An aspartate in a target loop, just past an isoleucine and a proline, sits between an arginine and a lysine of the starting nanobody and forms salt bridges with both. The target is an RlpA-like double-psi beta-barrel domain-containing protein from Mycena. All structures and effects on binding described here come from prediction, and none was measured in a laboratory.

Target sequence: MQFKFLALLSAFVTVAVAQELEDSGHLFIPDGALGSCGNPVLDTDLAVALGPAHWSDAFCGQTIQVAVQGSPSETVSVVVQDECLTCLKNQILLTPAAFTALIGNSPNKTIPVIYNLPE

Starting nanobody: QVQLVESGGGSAQPGGSLRLSCAVSGSVDYIFSLGWFRQAPGKQRELVARIFDYRPKPNYADSVKGRFTISRDNGWNTVYLQSNSLKPEDSAVYYCNVKSADDGSIDPYDYWGQGTQVTVSS

Residues are numbered sequentially along each chain, with no antibody numbering scheme. The aspartate is target Asp31, and its partners are binder Arg50 and Lys99. Each step mutates the reference, the best design so far, and is compared with it.

The first step combines Arg55His in CDR2 with Asp103Thr in CDR3, and the predicted effect is strongly negative. Binder Arg55 forms a salt bridge with target Asp82, while binder Asp103 only grazes target Pro107 and Lys109. The mutant cannot be placed on the target with confidence. Histidine, shorter and mostly neutral, is probably a poor partner for Asp82, though either mutation could be responsible.

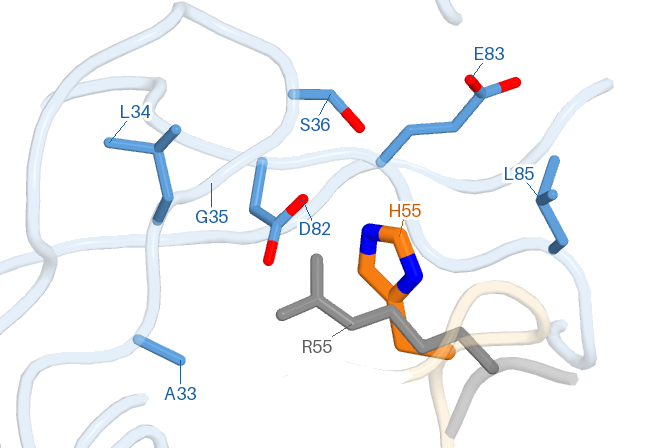
Arg55His near target Leu34, Asp82 and Glu83, with the old side chain gray, the new one orange and target residues blue. In every panel, a dashed line is a polar contact in that particular model; the text follows the consensus of the predictions, so the two can differ.

With Arg55Lys and Ile106Val, the design ranks higher. Binder position 55 trades its salt bridge to target Asp82 for a hydrogen bond to the backbone of Leu34. In CDR3, Val106 keeps isoleucine's contact with target Leu27 but lies against Pro96 and Phe99 instead of Pro107. Binder Pro108 gains target Asp43 and Pro96, suggesting that the smaller side chain lets the loop settle against the helix. Target Lys109 gains a salt bridge with binder Asp29 and loses contacts with Tyr30 and the Asp102 backbone. Both mutations enter the reference.

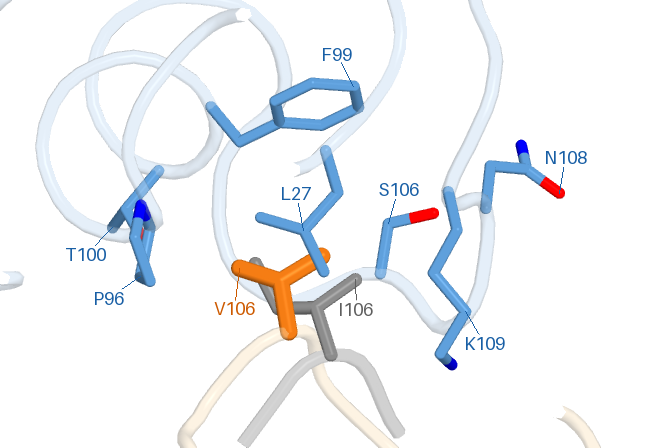
Ile106Val among target Leu27, Pro96 and Phe99.

Tyr54Trp together with Val106Ala ranks far lower. In the reference, binder Tyr54 in CDR2 rests on target Phe28 and Leu93, and Val106 on Leu27, Pro96 and Phe99. Afterward, no reliable binding mode is predicted. Tryptophan may crowd its site, or alanine may leave a hydrophobic gap.

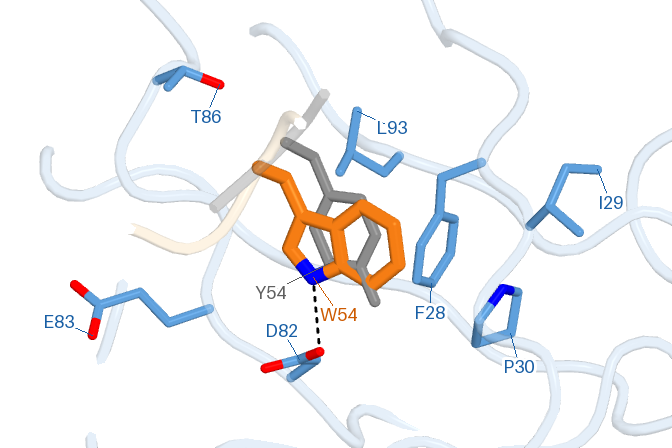
Tyr54Trp beside target Phe28, Pro30 and Leu93.

Pro56Ile, in CDR2, has a positive predicted effect and is carried forward. Old and new side chains both touch target Leu85, so the partner is unchanged. Isoleucine may cover the leucine better, or removing proline may relax the loop.

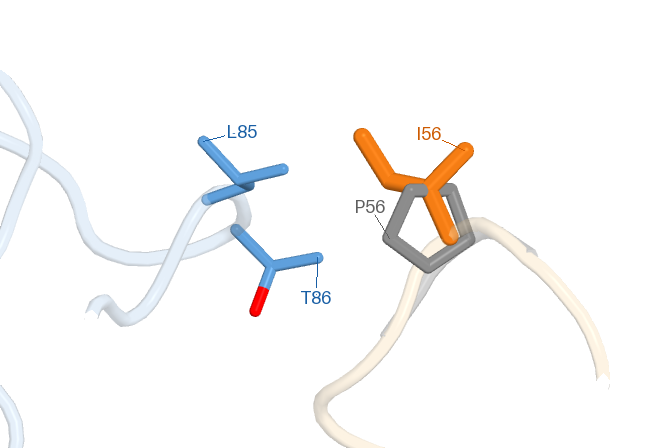
Pro56Ile next to target Leu85 and Thr86.

The reversion Val106Ile ranks much lower. Isoleucine retains target Leu27, Pro96 and Phe99 and adds Pro107, but binder Pro108 comes away from target Asp43 and Pro96. The extra carbon appears to prop CDR3 off the surface, so more contact at one residue costs contact nearby. This also suggests that valine contributed to the earlier gain.

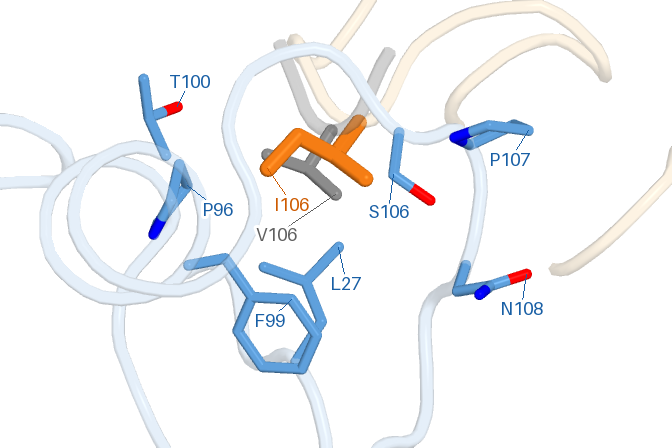
Val106Ile among target Leu27, Pro96, Phe99 and Pro107.

For Asp29Tyr in CDR1, the predicted effect is sharply negative. Binder Asp29 touches target Lys109 only lightly in this reference, and tyrosine finds no stable partner. In CDR3, Val106 loses target Phe99, and Pro108 loses Asp43 and Pro96. A negative charge near the lysine may help orient the nanobody, although the local contacts do not explain these distant losses.

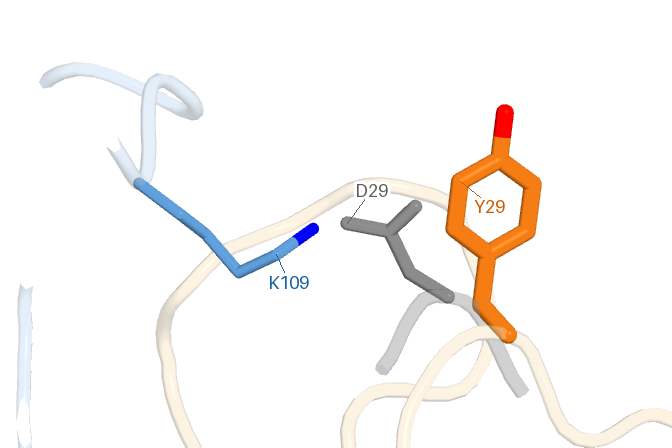
Asp29Tyr with target Lys109.

Phe32Leu, also in CDR1, ranks far below the reference. The phenylalanine lies against target Leu27 and Ile29, whereas with leucine the whole complex becomes uncertain. Hydrophobicity alone seems insufficient here, and the broad, flat ring is probably needed to cover those side chains.

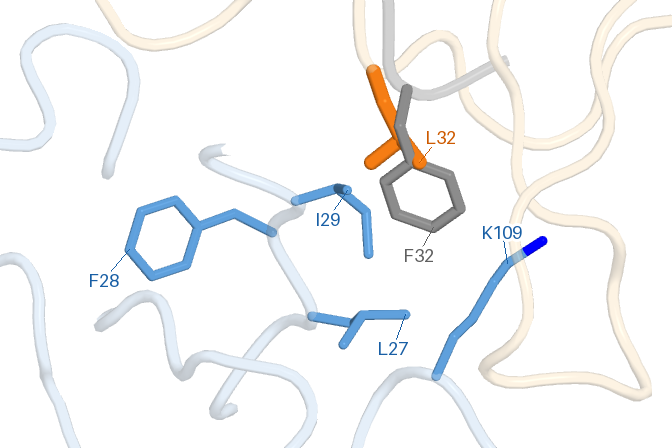
Phe32Leu facing target Leu27, Phe28 and Ile29.

Tyr54His has a large negative predicted effect. Binder Tyr54 now contacts target Pro30 as well as Phe28 and Leu93, and the histidine variant has no dependable placement. A smaller, more polar ring likely fills this nonpolar patch poorly.

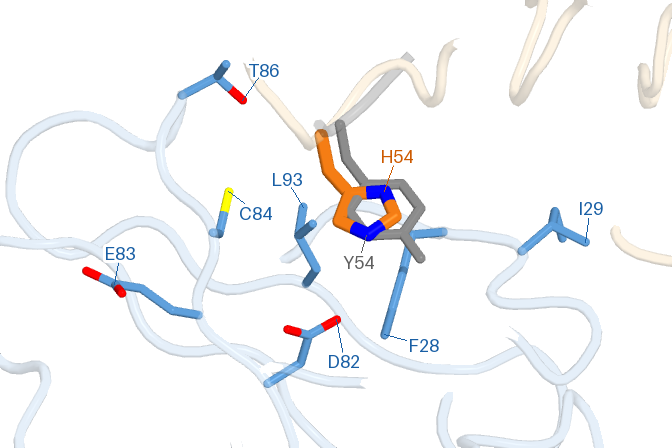
Tyr54His near target Phe28, Asp82 and Leu93.

At the same position, Tyr54Asn ranks far lower too. The ring that covers target Phe28, Pro30 and Leu93 gives way to a short amide, and the predicted arrangement again becomes unreliable. Both single substitutions point to a need for tyrosine's size and nonpolar face.

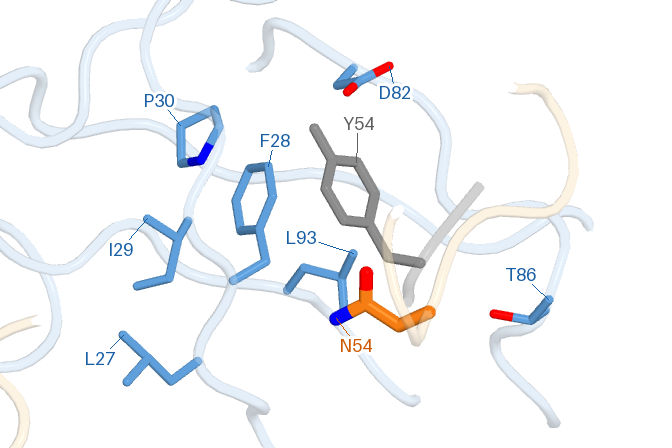
Tyr54Asn near target Phe28, Pro30 and Leu93.

Ala101Val in CDR3 ranks higher and joins the reference. Alanine just brushes target Lys109, while valine also lightly reaches Leu27 and Ile29, and binder Tyr30 regains its contact with Lys109. The branched side chain may fill a little space at the edge of the hydrophobic patch or steady the loop, though such slight contacts leave the cause open.

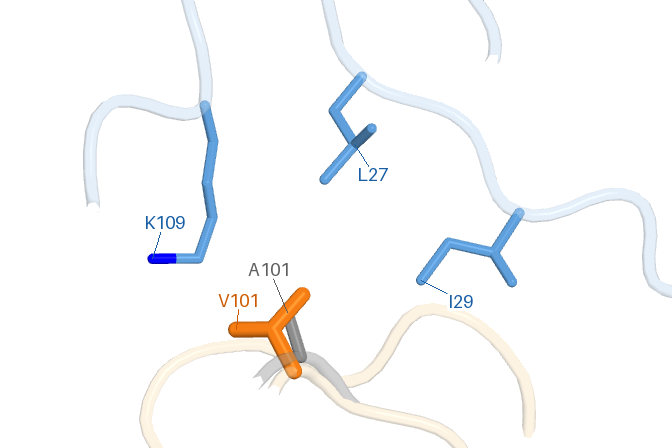
Ala101Val beside target Leu27, Ile29 and Lys109.

The next step pairs Ile56Phe with Asn59Trp, both in CDR2, and its predicted effect is negative. Phe56 keeps target Leu85 and adds Thr86, while Trp59 loses asparagine's faint contact with target Ala33. Binder Arg50 loses its hydrogen bond to the backbone of target Asp31. Binder Lys55 also loses the salt bridge that it makes with target Asp82 in this reference. The added bulk of either residue may shift CDR2 away from its polar partners.

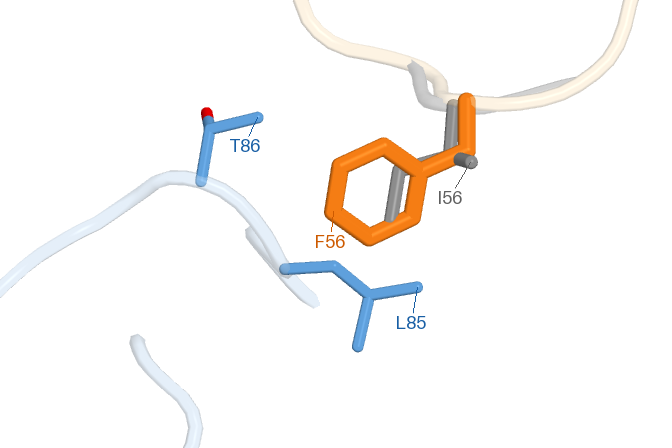
Ile56Phe next to target Leu85 and Thr86.

Ser100His drops the design much lower in the ranking. This CDR3 serine hardly touches target Ile29, yet the histidine variant yields no trustworthy complex. Direct contacts do not explain this, but a bulky side chain could distort the loop beside binder Lys99.

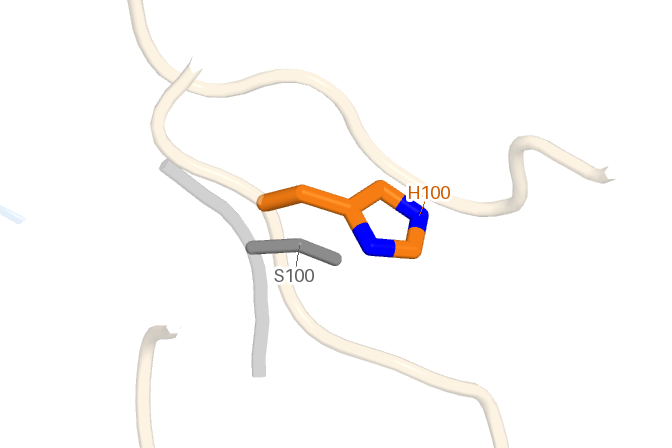
Ser100His, with no target residue near enough to be drawn.

Lys55Arg with Gly104Asn ranks about level, and the reference stays. Like lysine, binder Arg55 bonds to the backbone of target Leu34 and forms a salt bridge with Asp82. In CDR3, glycine skims target Asn105, Ser106 and Pro107, and asparagine skims only the latter two. Either long, positive side chain seems to serve at position 55, unless the two mutations offset each other.

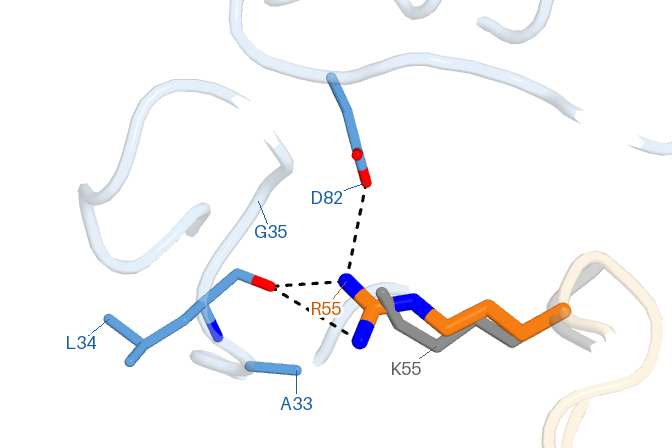
Lys55Arg near target Ala33, Leu34 and Asp82.

Combining Phe52Val and Ile56Tyr in CDR2 gives a strongly negative predicted effect. In the reference, binder Phe52 covers target Pro30 and Ala33, and Ile56 meets Leu85. The mutant's position on the target is unresolved. Valine may be too small or tyrosine too large, and this step cannot separate the two.

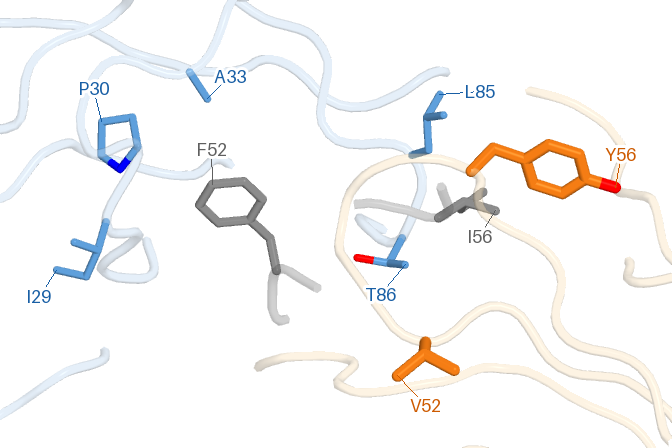
Ile56Tyr and Phe52Val with target Pro30, Ala33 and Leu85.

Asp29Gly plus Asp107Glu ranks far lower. Glycine removes the salt bridge that binder Asp29 makes with target Lys109 in this reference, and neither acid at CDR3 position 107 holds a steady contact. The interface rearranges: binder Phe32 exchanges target Lys109 for Phe28, while Val101 and the Asp102 backbone take up Lys109. Binder Phe52 loses target Pro30, and Pro108 loses Asp43. The missing charge is a plausible cause, in line with Asp29Tyr, but the glutamate may contribute.

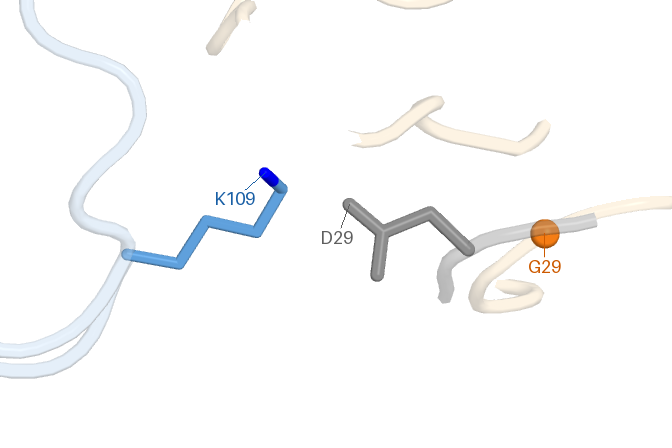
Asp29Gly with target Lys109.

Under Phe52Leu and Ser105Lys, the predicted effect is heavily negative. Where phenylalanine sits firmly on target Pro30 and Ala33, leucine only grazes them and Ile29. At CDR3 position 105, serine and lysine alike make faint contact with target Ser106 and Pro107. Loss of the ring is the likelier explanation, although neither mutation is tested alone.

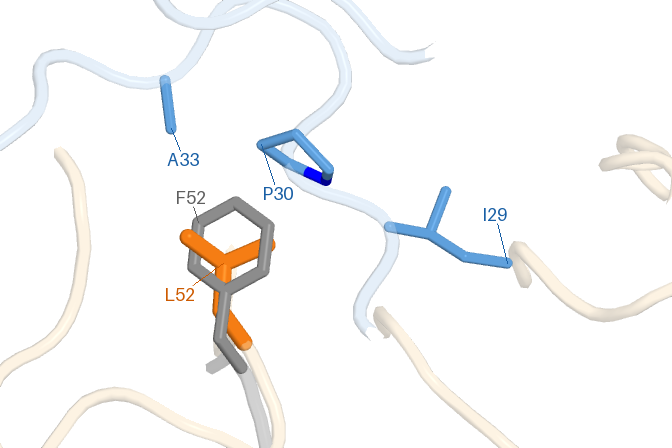
Phe52Leu facing target Ile29, Pro30 and Ala33.

The best design overall carries Arg55Lys, Pro56Ile, Ala101Val and Ile106Val. It ranks far higher than the start, and its interface is predicted with confidence.

Final nanobody: QVQLVESGGGSAQPGGSLRLSCAVSGSVDYIFSLGWFRQAPGKQRELVARIFDYKIKPNYADSVKGRFTISRDNGWNTVYLQSNSLKPEDSAVYYCNVKSVDDGSVDPYDYWGQGTQVTVSS

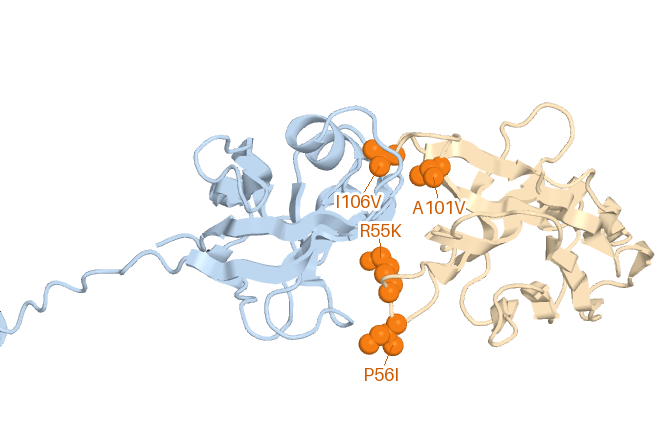
The whole final complex, with the target pale blue, the binder pale orange and side chains that differ from the start as orange spheres.

For this target, the predictions favor aromatic rings over a nonpolar center, flanked by complementary charges. Binder Phe32 covers target Leu27 and Ile29, and Tyr54 covers Phe28, Pro30 and Leu93. Phe52 covers Pro30 and Ala33, though its importance is inferred only from paired mutations. Target Asp31 pairs with binder Arg50 and Lys99, neither of which is varied. Target Asp82 suits lysine or arginine at binder position 55, and target Lys109 suits aspartate at binder position 29.

Around these, the predictions favor branched aliphatic side chains: isoleucine at binder position 56 against target Leu85, valine at 101, and valine at 106 against target Leu27 and Phe99, which appears to let binder Pro108 reach target Asp43 and Pro96. They disfavor shrinking the aromatic residues, removing the charge at binder position 29, and adding bulk at 100 or 106. Aromatic residues at 56 also rank lower, though only in combination with other mutations.